Target, a type III secretion needle protein co-chaperone of the EscE/YscE/SsaE family from Gammaproteobacteria: MARTERSFTSEIPDMTDVNDEPWFSTQQQLIDDERGVERDALLQKLADSARSVKRQMDAGVTPGEFARLDKLRLGLEAATDVVASVWRRHHPA

Starting design, an 85-residue minibinder: SLIKIIIYLFIPFLLQLGVSLSKLLKMYEALEKILSSKKYKSKEEMVKAIIKEFKKILGDDSELSDKEIKDTKNMVDRYFKELNQ

Predicted starting complex, target first:
């Protein structure tokens, strides 16, 4: 399945204008992060958290708790796409 | 949707709090509930609700710093700004 023309990032409000005030301090960190060091650190934290959620789901939980954890896991994965997209929009090639 | 994007941008903020997975889940669910609710007539009311729920979930672990409160206010302010566009 090709994903070259549509992406999750098309729903993100326009954050590419460098004159706009950041929404919050994490966005400012990504704006200042010319080498992608802070981006990579944040992506690692998100991945570690998603792994922890999956580990808890795999250890056995009630069906209700599984559904709640699964939603959080998907949110953490979506947040990785958002972080990467925000960084890229402020650091175009 | 806009609500989901705002929630996903909140997630790095939640991670920096360094809370347990159980508390992270509760805070994520509180955000989803509050941001999707139509009963908040002003951004100030929504901020108060978020801060109240976060303090309840954190319990005796820690208080929210001035920076964390400011970040919450800014994210909600931007959410209302985008809603009115």
């Amino acid at each position: 399945m090709a994903r070259t023309e549509r992406s999750f990032t098309s729903e993100i409000p326009d954050m590419t204008d460098v004159n706009d005030e950041p929404w919050f301090s994490t966005q400012q960190q990504l704006i200042d992060d010319e080498r992608g060091v802070e981006r990579d650190a944040l992506l690692q934290k998100l991945a570690d958290s998603a792994r922890s959620v999956k580990r808890q789901m795999d250890a056995g939980v009630t069906p209700g708790e599984f559904a709640r954890l699964d939603k959080l896991r998907l949110g953490l994965e979506a947040a990785t796409d958002v972080v990467a997209s925000v960084w890229r929009r402020h650091h175009p090639a | 949707s806009l609500i989901k994007i705002i929630i996903y941008l909140f997630i790095p903020f939640l991670l920096q709090l360094g809370v347990s997975l159980s508390k992270l889940l509760k805070m994520y669910e509180a955000l989803e509930k509050i941001l999707s609710s139509k009963k908040y007539k002003s951004k100030e009311e929504m901020v108060k609700a978020i801060i109240k729920e976060f303090k309840k979930i954190l319990g005796d672990d820690s208080e929210l710093s001035d920076k964390e409160i400011k970040d919450t206010k800014n994210m909600v302010d931007r959410y209302f700004k985008e809603l009115n566009q």

The target's site combines a largely nonpolar helical surface, including Leu46, Leu72, Leu76, Ala79, Val82 and Val83, with loops bearing Pro13, Trp23 and Phe24. It also offers positive charges at Lys45, Arg68 and Lys71, and negative ones at Glu11, Asp20 and Glu21. The binder meets it with helices 1, 2 and 4.

All structures and effects on binding here come from computation, not experiment. Each candidate is made from, and compared with, the template: the best design so far.

## Candidate 1

What happens to binding if we go with L25H+R78Y?

Prediction: It gets weaker. On binder helix 2, His25 keeps leucine's contacts with target Arg68, Leu69 and Leu72, though it is more polar. On helix 4, Tyr78 stays against target Trp23 and adds Pro13. Meanwhile binder Ile6 loses target Trp23, and binder Leu9 loses target Phe24 and Val82. That lost packing may explain the drop, but neither mutation can be singled out.

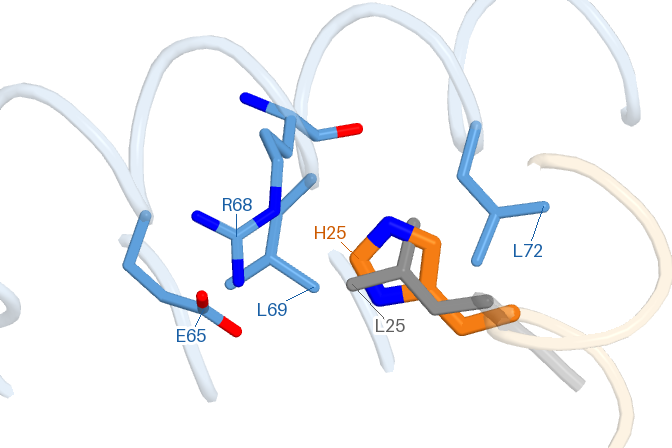
L25H is shown with the old side chain gray, the new one orange, and target Glu65, Arg68, Leu69 and Leu72 blue. In every panel, a dashed line is a polar contact in that particular model; the text follows the consensus of the predictions, so the two can differ.

## Candidate 2

If the template acquires L25E+E32N, which direction does binding move?

Prediction: Probably nowhere. Binder Glu25 lets go of target Leu72 and takes over the salt bridge to target Arg68 from binder Glu29. Asn32, being uncharged, loses the binder's bridge to target Lys71, which appears dispensable in this combination.

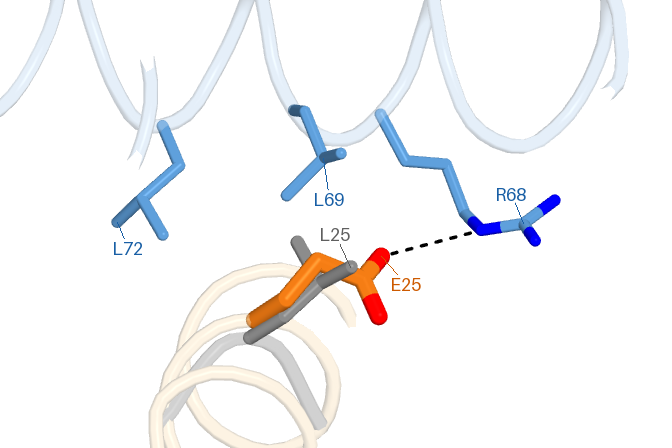
L25E appears beside target Arg68, Leu69 and Leu72.

## Candidate 3

Is the S1N+R78D candidate worse at binding than the template?

Prediction: Yes, worse. The binder's first residue loses its backbone hydrogen bond to target Glu11. Binder Asp78 still meets target Trp23, but the pose shifts, parting binder Ile6 from that tryptophan and binder Glu82 from target Pro13. A negative charge may be unwelcome near the target's acidic loop.

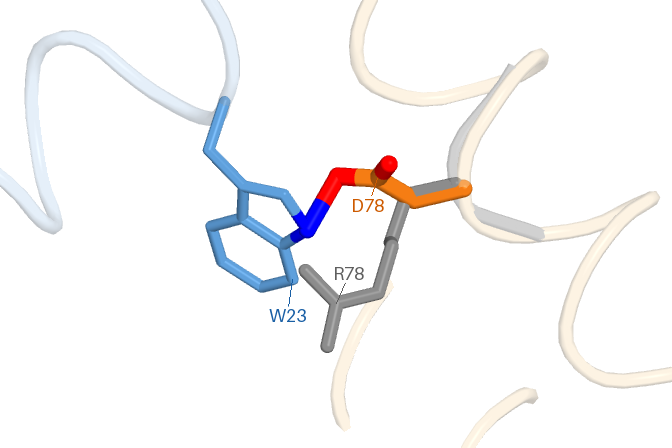
R78D is shown with target Trp23, the old binder overlaid on the new pose.

## Candidate 4

Quick check on Y8I+P12V: gain, loss, or wash?

Prediction: Wash. On binder helix 1, Ile8 keeps target Ala78, Ala79 and Val82 but lacks tyrosine's reach to Phe8 and Gly75. Binder Val12 touches target Thr26 and Leu42, as proline does. Enough nonpolar contact seems to survive.

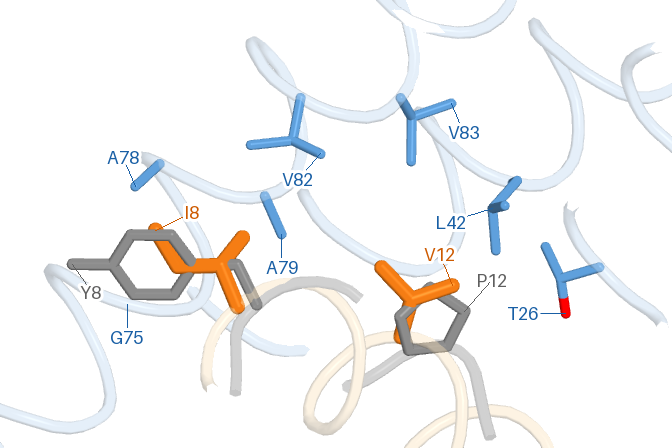
Y8I+P12V is drawn with target residues including Thr26, Leu42, Ala78, Ala79 and Val82.

## Candidate 5

What does S1A+L25A+R78D do to binding?

Prediction: It weakens it. Binder Ala1 loses the hydrogen bond to target Glu11, while Ala25 keeps leucine's partners. Binder Asp78 trades target Trp23 for a hydrogen bond to Ser25. The binder shifts, and its Ile6 and Leu9 come off the target's aromatic loop residues, a plausible cost. Candidate 3 also shifts with R78D, but it too alters position 1.

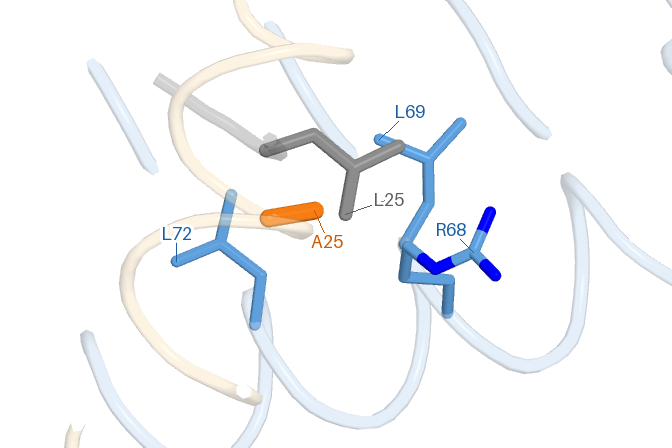
L25A is shown among target Arg68, Leu69 and Leu72.

## Candidate 6

Suppose the template takes on I11E+L21H+R78A. Which way does binding go?

Prediction: Sharply downward. No reliable arrangement of the complex emerges, so only the old contacts offer clues. Binder Ile11 lies against target Gly75, Leu76 and Ala79, where burying a glutamate would probably be costly. The other mutations disturb binder Leu21, which meets target Val53 and Gln56, and binder Arg78, which meets target Trp23.

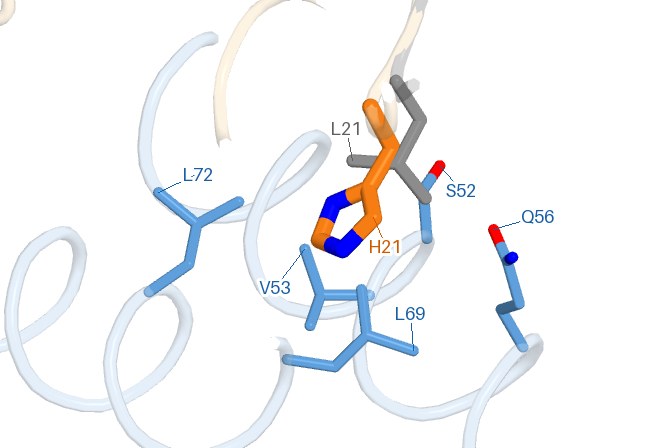
L21H is overlaid on the template's pose near target Ser52, Val53 and Gln56.

## Candidate 7

Does L15A+E29R+E82D bind less well than the template?

Prediction: Yes, far less well, and the binder cannot be placed with confidence. Alanine likely removes binder Leu15's packing against target Lys45 and Leu46. Binder Arg29 would face a like charge at target Arg68 in place of a salt bridge, and the shorter binder Asp82 may miss target Pro13. Any of these could contribute.

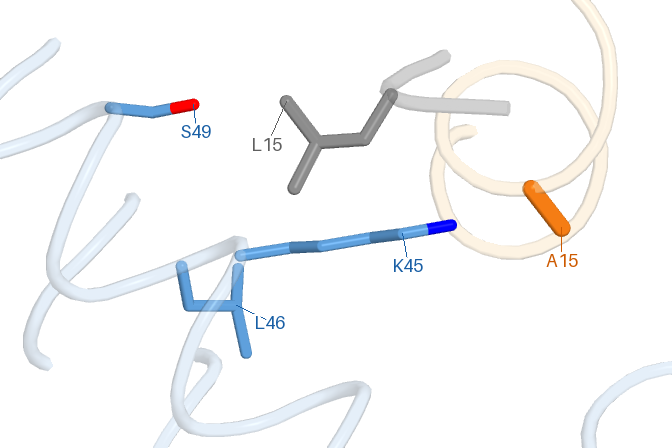
L15A is overlaid on the template's pose beside target Lys45, Leu46 and Ser49.

## Candidate 8

Is I5A+Y28T a gain, a loss, or a wash?

Prediction: A wash. Binder Ala5 exchanges target Phe8, Glu11 and Ile12 for Pro13. Binder Thr28 only grazes target Leu72, whereas tyrosine rests on both Lys71 and Leu72. Binder Pro12 also moves from target Thr26 and Leu42 to Ala79 and Val83, which may offset the smaller side chains.

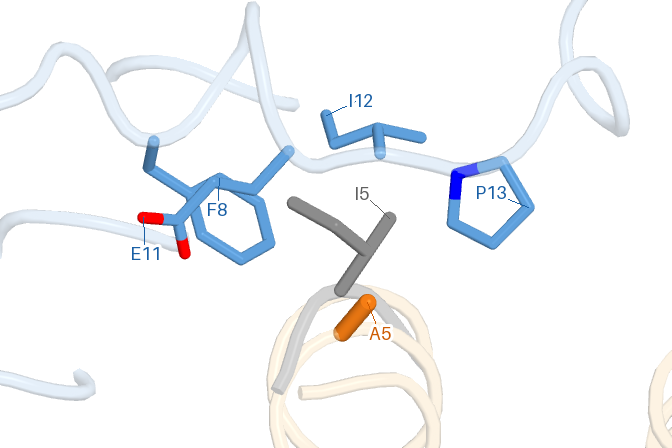
I5A appears with target Phe8, Glu11, Ile12 and Pro13.

## Candidate 9

What happens to binding with P12I+L21I?

Prediction: It improves. Binder Ile12 keeps target Thr26, gives up Leu42, and gains Phe24, Ala79, Val82 and Val83, linking the aromatic loop to the helical surface. Replacing proline may also steady helix 1. Binder Ile21 adds target Ser52 to Val53 and Gln56, and binder Arg78 gains a salt bridge to target Asp20. Position 12 looks like the larger contributor, though it is not tested alone. Both mutations enter the template.

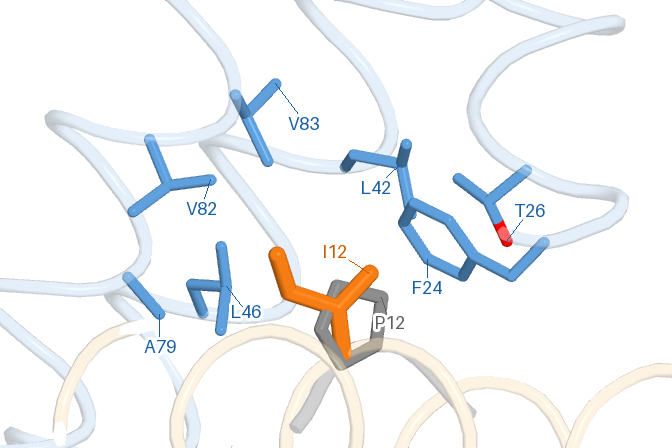
P12I is shown with target residues including Phe24, Thr26, Ala79, Val82 and Val83.

## Candidate 10

If the template acquires L31A+K38G+R78Y, where does binding move?

Prediction: Upward, most likely. Binder positions 31 and 38 have no lasting target contact before or after. At binder position 78, arginine's links to target Asp20, Glu21 and Trp23 give way to tyrosine's contact with Pro13 and hydrogen bond to the Glu11 backbone. Aromatic rings sit well against proline, but R78Y also occurs in the weaker candidate 1, so the contacts alone do not settle the cause. All three mutations are carried forward.

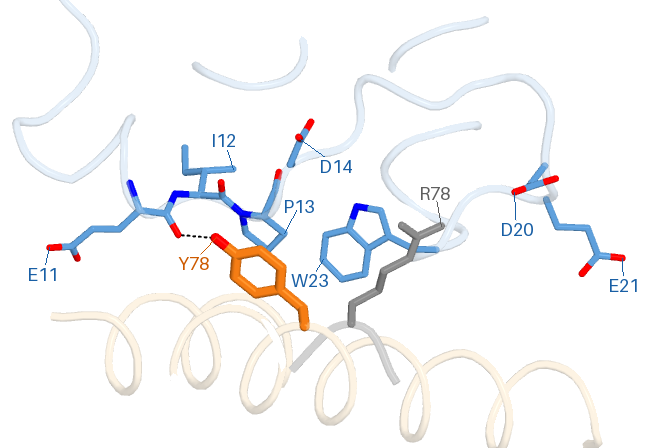
R78Y is drawn with target residues including Glu11, Pro13, Asp20, Glu21 and Trp23.

## Candidate 11

Is L9Q+I12L+E29L worse at binding than the template?

Prediction: Yes, much worse. The binder's polar Gln9 keeps target Trp23 but loses Phe24. Binder Leu12, branched differently from isoleucine, gains target Leu46 but loses Phe24, Ala79 and Val82. Binder Leu29 touches target Arg68 but cannot form glutamate's salt bridge. Poorer coverage of target Phe24 is one likely factor.

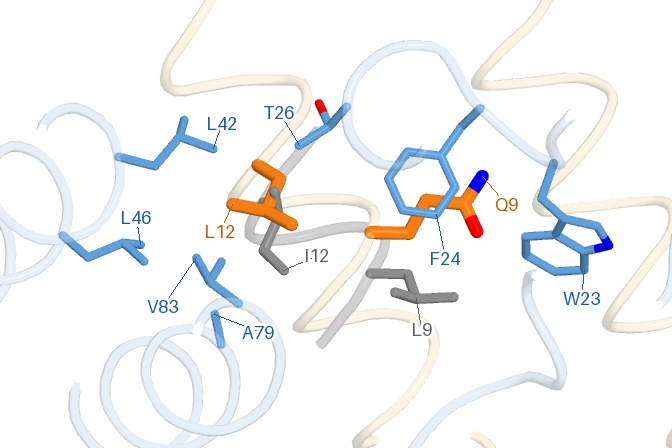
L9Q+I12L appears with target residues including Trp23, Phe24, Thr26, Leu46 and Val83.

## Candidate 12

Quick check on I5F+L24M: gain, loss, or wash?

Prediction: Gain. Binder position 5 leaves target Phe8 and Glu11 for target Ile12, Trp23 and Val82, a nonpolar cluster that should suit a large ring. Binder Met24 keeps leucine's contact with target Leu72, which binder Ile11 now reaches too. The contacts point toward Phe5 without isolating it. Both mutations join the template.

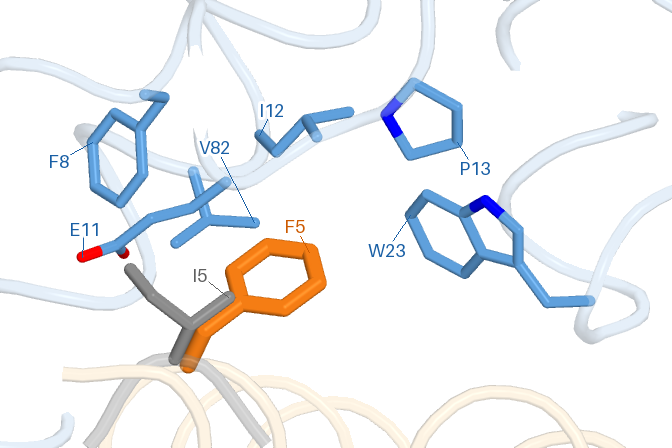
I5F is shown amid target Phe8, Glu11, Ile12, Pro13, Trp23 and Val82.

## Candidate 13

How does binding respond to I12F+L15M?

Prediction: It gets much weaker. Binder Phe12 retains isoleucine's partners, and binder Met15 adds target Leu76 to Lys45 and Leu46. Elsewhere, binder Phe5 loses target Val82 and binder Tyr28 loses target Leu72. These changes hardly explain so large a drop, though the bulky new ring may crowd the interface.

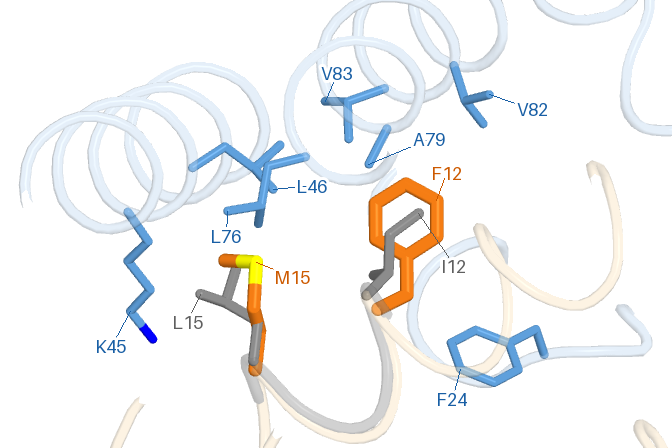
I12F+L15M is drawn with target Phe24, Lys45, Leu46, Leu76, Ala79, Val82 and Val83.

## Candidate 14

Imagine the template with F5A+I11V+N74P. Which direction does binding take?

Prediction: Steeply downward. Binder Ala5 abandons target Ile12, Trp23 and Val82 and merely brushes Phe8. Binder Val11 keeps target Leu76 but loses Leu72 and Gly75. Binder Pro74 still meets target Trp23, yet may distort helix 4. Candidate 8 tolerates Ala5 in an earlier template, so the other mutations may well share the blame.

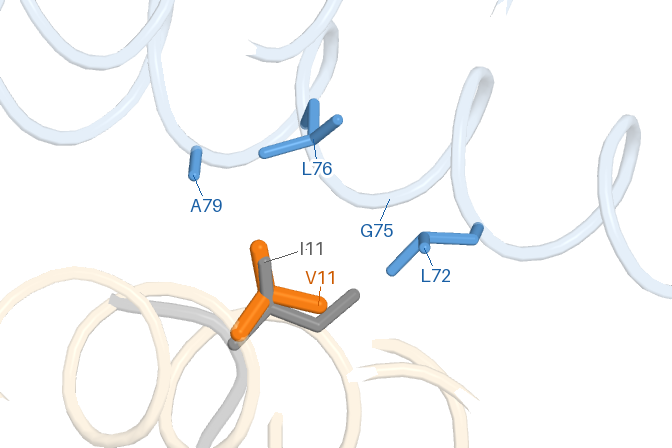
I11V appears beside target Leu72, Gly75, Leu76 and Ala79.

## Candidate 15

Is L15F+Y78L a poorer binder than the template?

Prediction: Yes, far poorer. Binder Phe15 adds target Leu42 and Ser49 to Lys45 and Leu46, while binder Ile11 loses target Leu72. Binder Leu78 keeps target Trp23, which the template's tyrosine now touches, but loses Pro13. Extra bulk at position 15 may unseat helix 1, and the reduced loop contact may also matter.

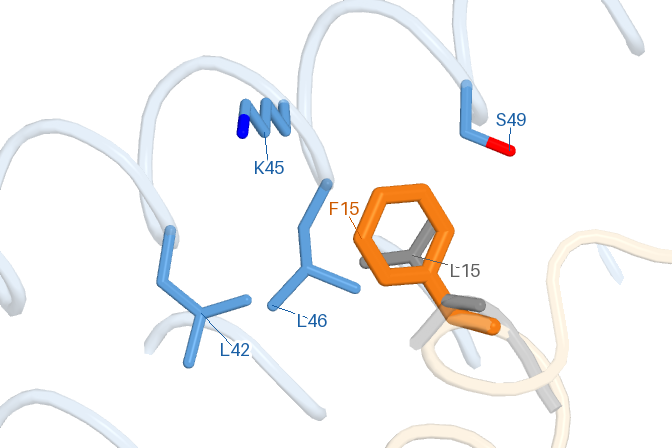
L15F is shown with target Leu42, Lys45, Leu46 and Ser49.

## Candidate 16

Gain, loss, or wash for L9V+K67A?

Prediction: Loss. Binder Val9 still meets target Trp23 and Phe24, and binder Ala67 gives up only a marginal contact with target Ser25. Binder Ile11 again loses target Leu72. The shorter valine may cover the rings less fully, but the contacts give no firm explanation.

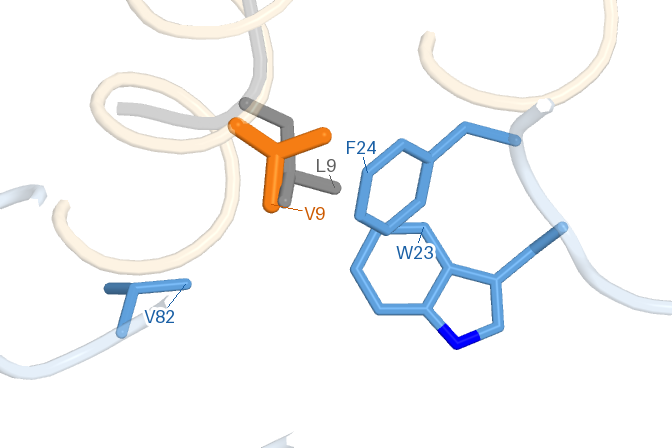
L9V is drawn beside target Trp23, Phe24 and Val82.

## Candidate 17

What happens to binding if we go with M24L+Y78K?

Prediction: It is roughly unchanged, so the template stays. Binder Leu24 meets target Leu72 as methionine does. Binder Lys78 keeps target Trp23 and exchanges Pro13 for a hydrogen bond to the Glu21 backbone, while binder Phe5 picks up that proline, perhaps compensating. Binder Ile11 loses target Leu72 here too, so that loss alone is unlikely to explain the earlier drops.

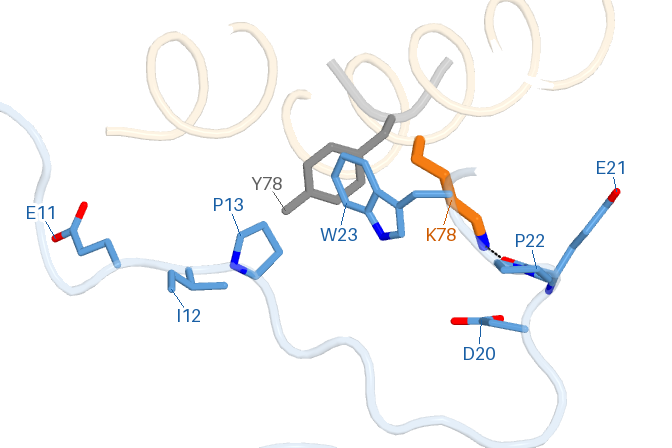
Y78K appears with target residues including Pro13, Asp20, Glu21 and Trp23.

## What the predictions favor

The best design is candidate 12, which carries I5F+P12I+L21I+L24M+L31A+K38G+R78Y and is predicted to bind far better than the start, with a confidently modelled interface.

Final sequence: SLIKFIIYLFIIFLLQLGVSISKMLKMYEAAEKILSSGKYKSKEEMVKAIIKEFKKILGDDSELSDKEIKDTKNMVDYYFKELNQ

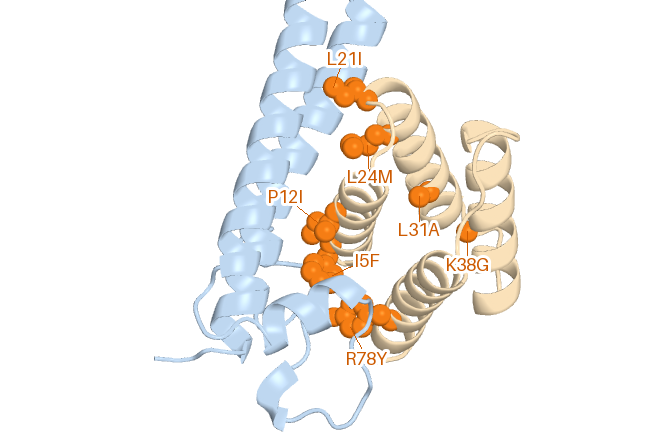
The whole final complex shows the target in pale blue and the binder in pale orange, with side chains that differ from the start as orange spheres.

Because every candidate combines mutations, preferences at single positions are inferences. Above all, the predictions favor a closely fitted nonpolar face on binder helix 1. Its Phe5 and Leu9 cover the target's aromatic loop, its Ile11 and Leu15 meet target Leu76 and Leu46 respectively, and its Ile12 spans target Phe24, Ala79, Val82 and Val83. Binder position 8 accepts tyrosine or isoleucine.

On binder helix 2, they favor Ile21 against target Val53, methionine or leucine at 24 against target Leu72, and a glutamate paired with target Arg68. Positions 28 and 32 seem more forgiving. On helix 4, binder Asp71 and Met75 rest against target Phe24, though neither is varied. Position 78 suits tyrosine or a long, positive side chain beside target Trp23.

The binder changes to avoid, as found in candidates with weaker predicted binding, are aspartate at 78, a charged or smaller residue at 11, a polar or shorter one at 9, leucine or phenylalanine at 12, proline at 74, and replacement of Leu15 or Glu29. On this target, side-chain shape appears to matter more than added bulk.